Side-chain changes in a nanobody designed against bacterial HPr

The starting design was a nanobody (VHH) modelled against the bacterial phosphocarrier protein HPr, which it met with all three CDR loops and a face of its framework.

Target sequence: MIERELTVTNQLGLHARATARLVQLLSGYGCSATLAAKGREVNAKSIMGVMLLAAGRGTKVLLRVDGEDEQACADAVAALFERGFDENP

Starting nanobody: QVQLVESGGGMVQPGGSLRLSCAASGFISDDDELSWVRRAPGKGPEWVSTIRESRGEIDYADSVKGRFTISRDNAKNTLYLQMNSLKPEDTALYYCAKVVLYGGDLTVYWGQGTQVTVSS

Here is the predicted structure of the unmutated complex.
Amino acid sequence: MIERELTVTNQLGLHARATARLVQLLSGYGCSATLAAKGREVNAKSIMGVMLLAAGRGTKVLLRVDGEDEQACADAVAALFERGFDENP
Amino acid sequence: QVQLVESGGGMVQPGGSLRLSCAASGFISDDDELSWVRRAPGKGPEWVSTIRESRGEIDYADSVKGRFTISRDNAKNTLYLQMNSLKPEDTALYYCAKVVLYGGDLTVYWGQGTQVTVSS
Repeated sequence: MIERELTVTNQLGLHARATARLVQLLSGYGCSATLAAKGREVNAKSIMGVMLLAAGRGTKVLLRVDGEDEQACADAVAALFERGFDENP
Repeated sequence: QVQLVESGGGMVQPGGSLRLSCAASGFISDDDELSWVRRAPGKGPEWVSTIRESRGEIDYADSVKGRFTISRDNAKNTLYLQMNSLKPEDTALYYCAKVVLYGGDLTVYWGQGTQVTVSS
């Protein structure tokens, strides 16, 4: 199990398009994934769950991944956050 | 176009049970993400549970895990939430939602909600 703190850096945050990219990325991994912010924890593979987290620009989120491919998964998600979901900062 | 209509809410005492239904008037694919979301008085929306049959994915918020069960009946085009061991904290307006992701485009369909009140 890997825990990693990530920061939402794109201007619109974890809105619909960014959420779709995150969930599509996670679909390629077998590990379980959760995302926590603002005192809530959601399944990171659920579009509705992630959207209801309402993580705006500047929000720190905790990623927790657990499974055989957890390292590759954590690295891929961290890279997506670092790129700001390929959206304008 | 899909319309979602929730039913089955009501008043129950703590420890009681309710079964919520969400009837869909349009097509629901196995690949659609179906969710229950609740909104307690004075609070924002809270994710409760999600099912996506094509991927064998069912999950619950920690606050309801072990007490609530999400399911669907494909023949009736209906989503269910079985709620057992209800607590006053479960009092909320419960919504079903359908999320469709096609070609990178995201669409969310919401029901109007059904009220659940848990009080002694």

Numbering is sequential along each chain and follows no antibody scheme. The nanobody's Val37, Trp47, Val99 and Trp110 gathered around HPr Met48, while CDR2 lay near HPr Asn43 and CDR3 reached the helix carrying HPr Ala16 and Ala20. All structures and binding effects here, however plausible, are predictions rather than measurements. Each candidate was made from and compared with the best design so far, called the parent.

The first candidate was R55S+D59I, both in CDR2. Arg55 had hydrogen-bonded to the backbone of HPr Ser27, and Asp59 to HPr Asn43. The pair was expected to make little difference and was not kept. Ser55 made no stable contact, while Ile59 lay against HPr Asn43, Lys45 and Ser46, and binder Trp47 gained a hydrogen bond to that serine. Gains and losses may have cancelled.

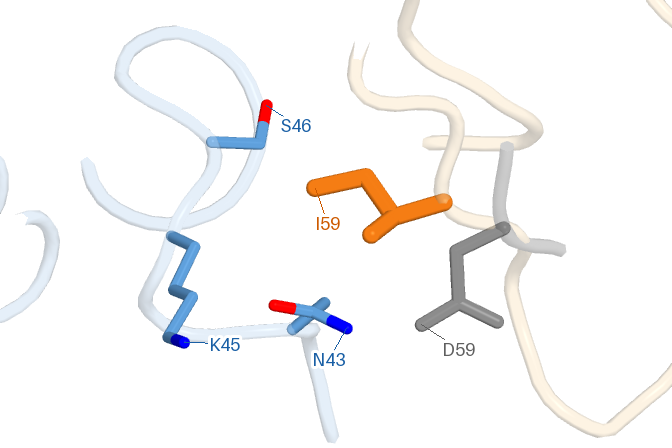
D59I, with the old side chain in gray, the new one in orange, and HPr Asn43, Lys45 and Ser46 in blue. Dashes in these pictures mark polar contacts in a single prediction; a bond that most other predictions lack is treated as absent in the text.

E33V+R55Q changed Arg55 again, along with Glu33 in CDR1, which had hydrogen-bonded to HPr Ser46 and the backbone of Ile47 and Met48. This was expected to hurt badly, and no reliable binding arrangement emerged. Valine's side chain cannot form those bonds, a plausible cause, though the two changes were not separated.

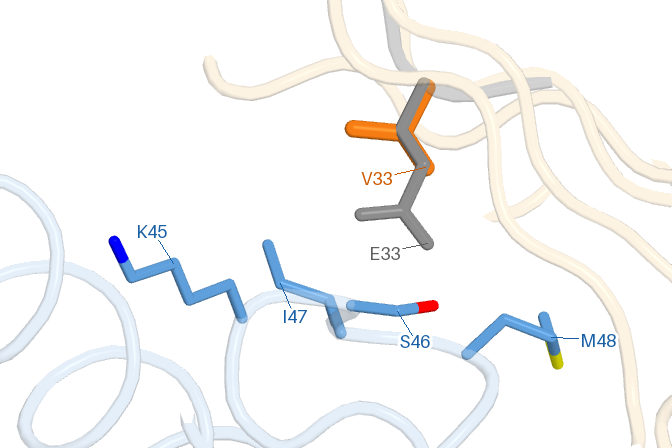
E33V overlaid on the parent's pose, near HPr Ser46, Ile47 and Met48.

R55Q+L106R paired the same glutamine with a change at CDR3's Leu106, which had touched HPr Ala16, Ile47 and Met51. It was expected to hurt severely, and the nanobody could not be placed with confidence. A charge in that nonpolar patch was probably costly, but R55Q may have contributed.

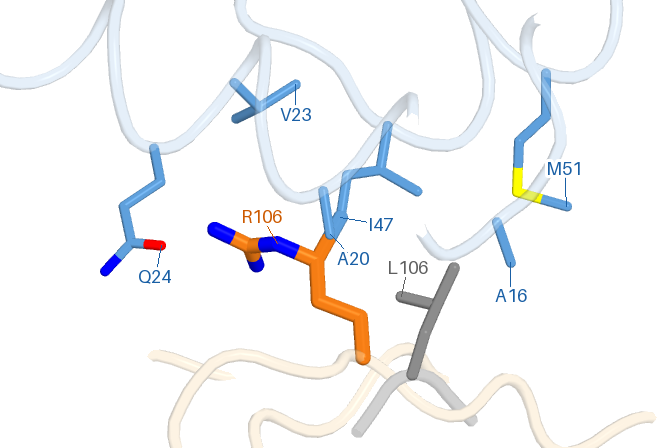
L106R among HPr Ala16, Ala20, Ile47 and Met51.

G104D+L106I altered that leucine and nearby Gly104, which had no lasting contact with HPr. These changes were expected to help, and the candidate became the parent. Asp104 rested against HPr Arg17 and formed a salt bridge with Arg21. Ile106 kept leucine's contacts and added HPr Thr19 and Ala20, while the backbone of binder Gly103 hydrogen-bonded to HPr Gln24. Charge pairing, closer packing or both could explain the gain.

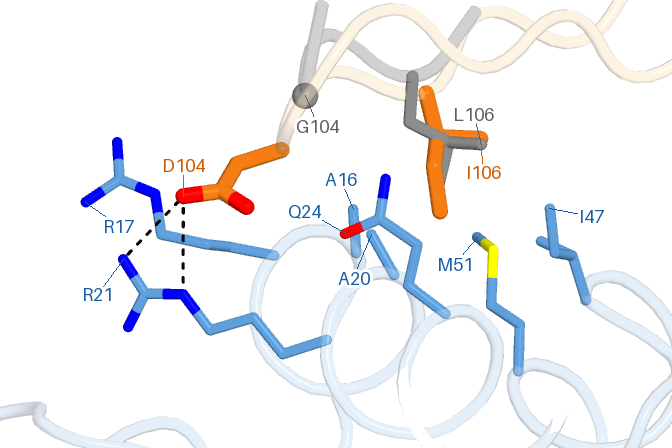
G104D+L106I with HPr Ala16, Arg17, Ala20, Arg21 and Ile47.

E33Y+V99F put aromatic rings in place of the hydrogen-bonding Glu33 and of Val99, a CDR3 residue lying against HPr Ile47 and Met48. The combination was expected to hurt greatly. It gave no trustworthy complex, perhaps because the rings crowded the center of the interface.

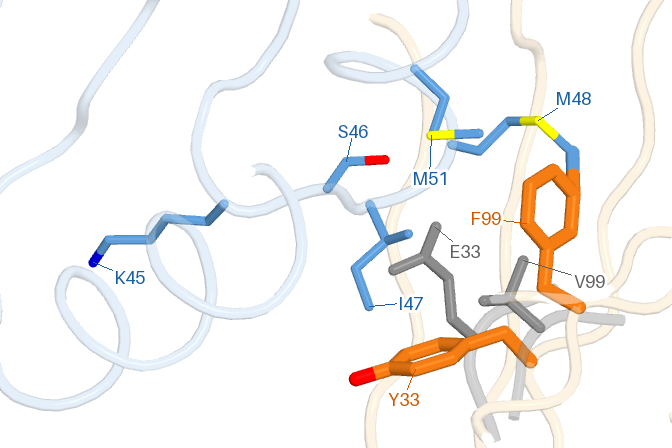
E33Y+V99F beside HPr Ser46, Ile47, Met48 and Met51.

V108I enlarged a CDR3 side chain that had touched HPr Met48. Its expected effect was neutral, so the parent stayed. Ile108 also reached HPr Met51, but the extra contact apparently added little.

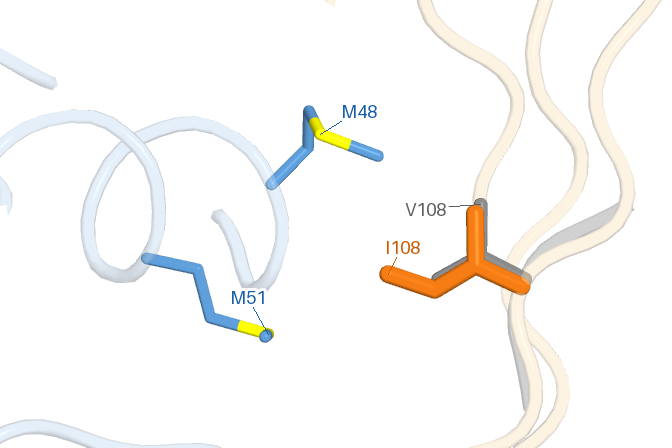
V108I next to HPr Met48 and Met51.

In S35F+T50Y, CDR1's Ser35 had sat against HPr Met48, and CDR2's Thr50 had hydrogen-bonded to HPr Ser46. Replacing both was expected to hurt a great deal. No dependable pose was found, suggesting that at least one site lacked room for a ring.

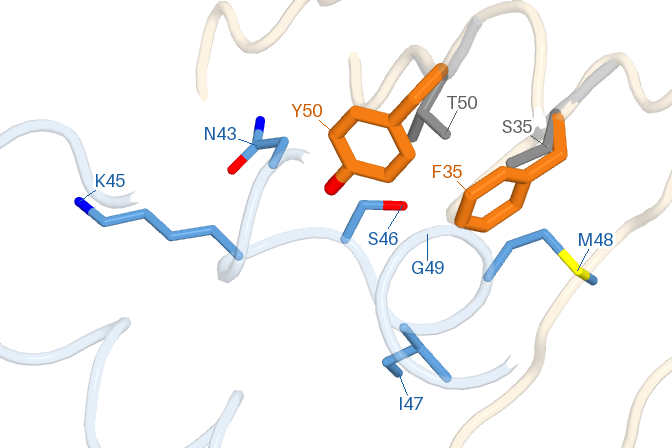
S35F+T50Y overlaid on the parent's pose, with HPr Asn43, Ser46 and Met48.

E33D shortened the acid that had bonded to HPr Ser46, Ile47 and Met48. Although it preserved the charge, it was expected to hurt. Asp33 retained only the bond to the backbone of HPr Ile47. Exposed backbone amides at the start of a helix suit a carboxylate, and glutamate's extra carbon probably supplied the reach to engage them fully.

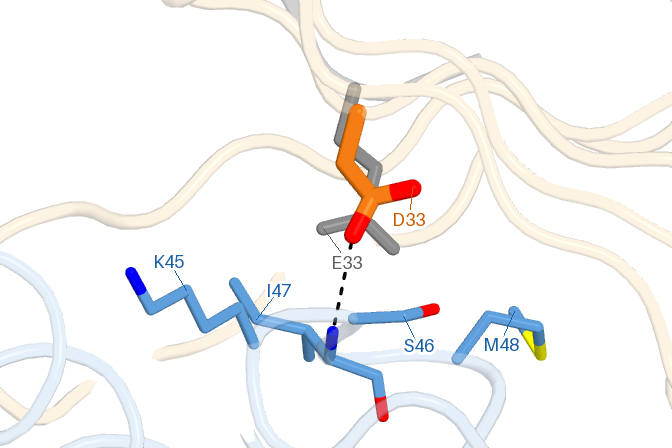
E33D facing HPr Ser46, Ile47 and Met48.

D104G+D105G removed two CDR3 acids: Asp104, which had met HPr Arg17 and Arg21, and Asp105, which had no consistent partner. This was expected to hurt. Gly104 only grazed HPr Arg17, and both the salt bridge and binder Gly103's bond to HPr Gln24 disappeared. Lost charge pairing was a likely cause, though a run of glycines could also have loosened the loop.

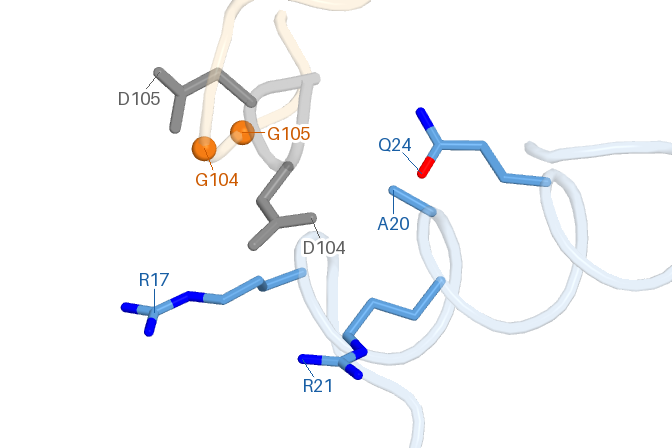
D104G+D105G near HPr Arg17, Arg21 and Gln24.

I106H replaced the isoleucine nestled among HPr Ala16, Thr19, Ala20, Ile47 and Met51. Histidine was expected to hurt. It hydrogen-bonded to the backbone of HPr Ala16 but lost Thr19 and Ala20, and binder Trp47 and Leu101 also gave up some contacts. The patch seemed to prefer aliphatic packing to an added polar bond.

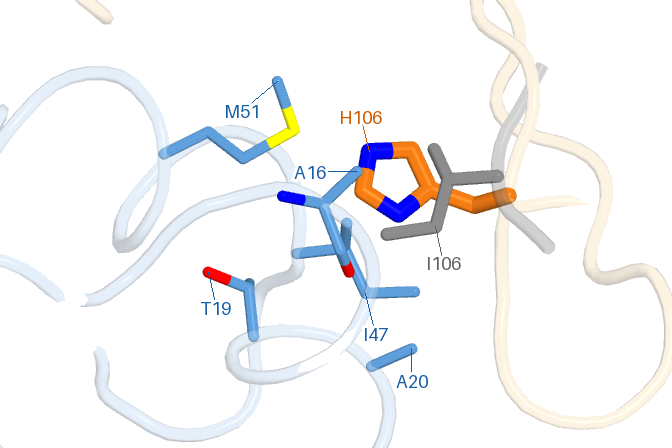
I106H among HPr Ala16, Thr19, Ala20, Ile47 and Met51.

R55T+L101N changed the arginine bonded to HPr Ser27 and a CDR3 leucine that had touched HPr Ala20, Gln24 and Ile47. Together they were expected to hurt sharply, leaving the binding mode uncertain. Losing nonpolar cover over HPr Ile47 may have mattered, but neither change was tried alone.

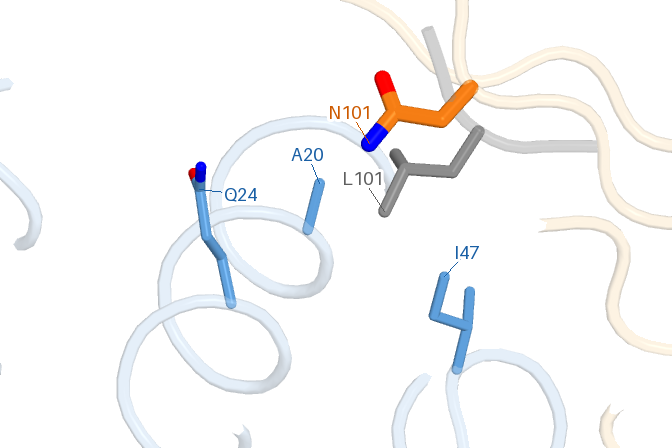
L101N beside HPr Ala20, Gln24 and Ile47.

E33H changed only the glutamate facing HPr Ser46 and the adjoining backbone. On its own, this was expected to hurt badly, and no convincing pose remained. A bulkier, mostly neutral ring presumably could not reproduce the carboxylate's hydrogen bonds.

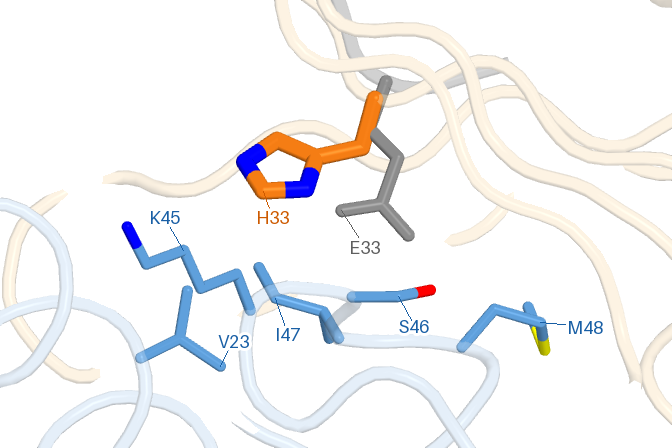
E33H with HPr Val23, Ser46, Ile47 and Met48.

D59L+V99M replaced the aspartate bonded to HPr Asn43 and the valine against HPr Ile47 and Met48. This candidate was expected to help and took over as parent. Leu59 spread across HPr Asn43, Lys45 and Ser46, and binder Trp47 gained a hydrogen bond to that serine, as it had alongside Ile59. Met99 kept valine's partners, but binder Ile106 lost HPr Met51 and binder Val108 largely withdrew from HPr Met48. The contacts hinted at position 59 as the source of the gain without isolating it.

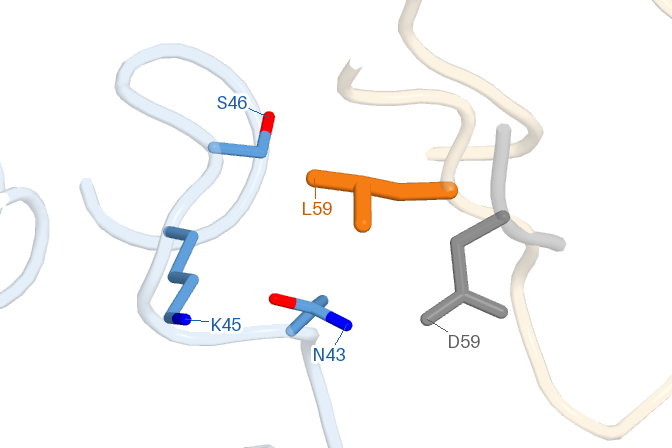
D59L against HPr Asn43, Lys45 and Ser46.

L59D+V108I reverted the leucine lying across HPr Asn43, Lys45 and Ser46, and enlarged Val108, which now only brushed HPr Met48. The pair was expected to hurt heavily. Asp59 recovered its bond to HPr Asn43 but lost the wider packing, and binder Trp47 let go of HPr Ser46. Ile108 touched HPr Met48 and Met51. Since V108I had been neutral earlier, L59D was the likelier cause, although Ile108 might have behaved differently with Met99 present.

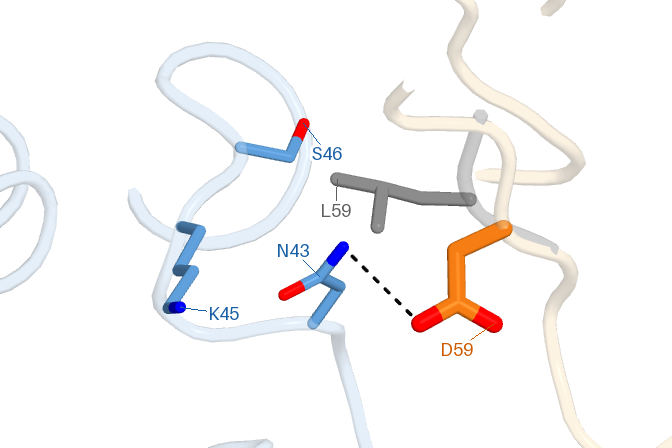
L59D beside HPr Asn43, Lys45 and Ser46.

E57L changed a CDR2 glutamate that had leaned on HPr Lys45. It was expected to hurt. Leu57 still touched the lysine, while binder Trp47 and Arg55 lost packing against HPr Val42 and Ser27, respectively. An acid near the lysine may have been useful even without a salt bridge.

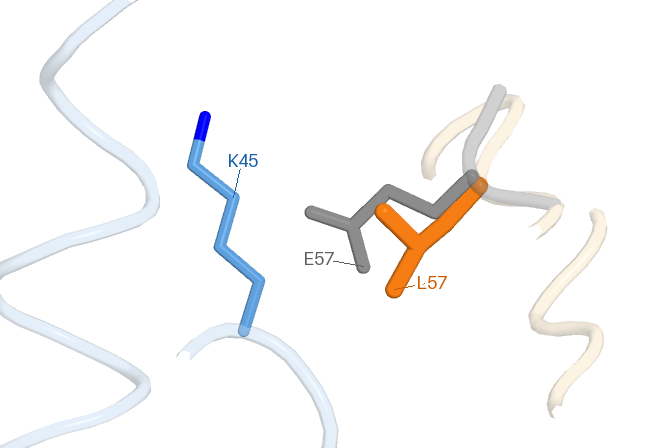
E57L next to HPr Lys45.

E33I+L59M exchanged two neighbors of HPr Ser46, the hydrogen-bonded Glu33 and the closely packed Leu59. These changes were expected to hurt severely, and the complex could not be modelled reliably. The earlier single changes at position 33 pointed to the missing glutamate, leaving methionine's effect unknown.

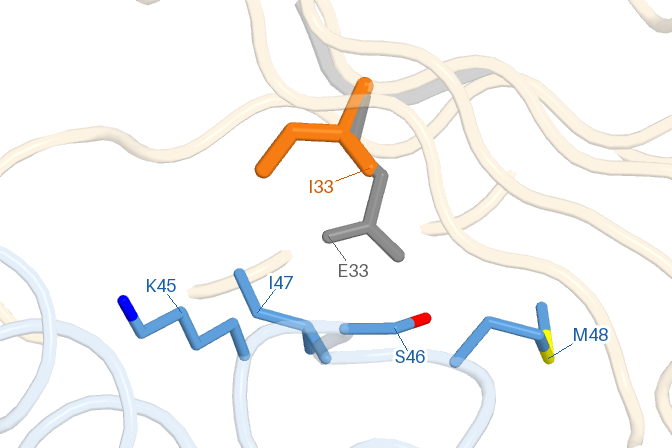
E33I overlaid on the parent's pose, near HPr Ser46, Ile47 and Met48.

M99V put valine back where methionine had contacted HPr Ile47 and Met48. The reversion was expected to help, and it was carried forward. Val99 touched the same residues, while binder Ile106 regained HPr Met51 and binder Val108 regained HPr Met48. The smaller side chain probably let its neighbors settle closer. It also indicated that D59L had supplied the earlier gain despite V99M.

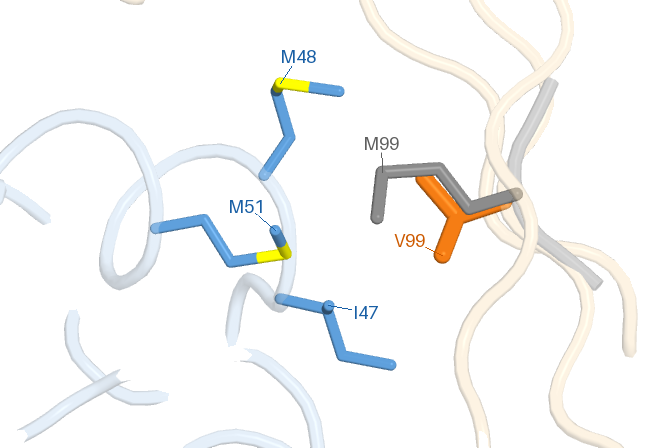
M99V with HPr Ile47, Met48 and Met51.

E33S+R55L replaced the side chains bonded to the HPr Ser46 region and to HPr Ser27. This was expected to hurt greatly. Ser33 held no stable contact, and Leu55 only skimmed HPr Ser27. Serine was probably too short to stand in for glutamate, though the lost arginine bond may have added to the cost.

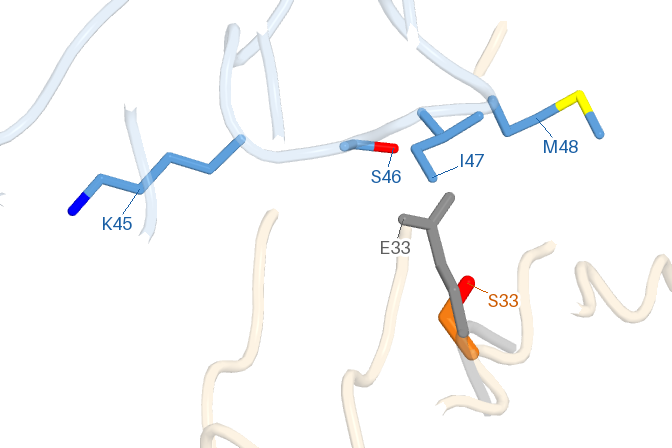
E33S facing HPr Ser46, Ile47 and Met48.

The best design overall was the M99V candidate, which differed from the start by D59L+G104D+L106I. It was expected to bind far better than the starting nanobody, with moderate confidence in the modelled interface.

Final nanobody: QVQLVESGGGMVQPGGSLRLSCAASGFISDDDELSWVRRAPGKGPEWVSTIRESRGEILYADSVKGRFTISRDNAKNTLYLQMNSLKPEDTALYYCAKVVLYGDDITVYWGQGTQVTVSS

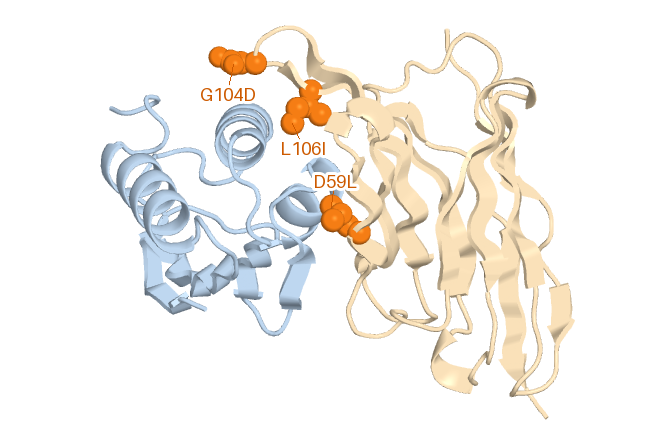
The final complex, with HPr in pale blue, the nanobody in pale orange and the side chains that differ from the start as orange spheres.

For this face of HPr, the predictions most consistently favored glutamate at binder position 33, reaching HPr Ser46 and the backbone of Ile47 and Met48. Every candidate that replaced it fared worse, even with aspartate. Over HPr Ile47, Met48 and Met51, they favored compact nonpolar binder residues, notably Val99 and Ile106, supported by Leu101 and the framework's Val37, Trp47 and Trp110. They also preferred leucine to aspartate at binder position 59, and acids facing HPr's basic residues, with Glu57 near HPr Lys45 and Asp104 near HPr Arg17 and Arg21.

The predictions argued against methionine at binder position 99 and histidine at 106. On the weaker evidence of paired changes, they also discouraged aromatic rings at 35, 50 or 99, asparagine at 101, arginine at 106 and extra glycines in CDR3.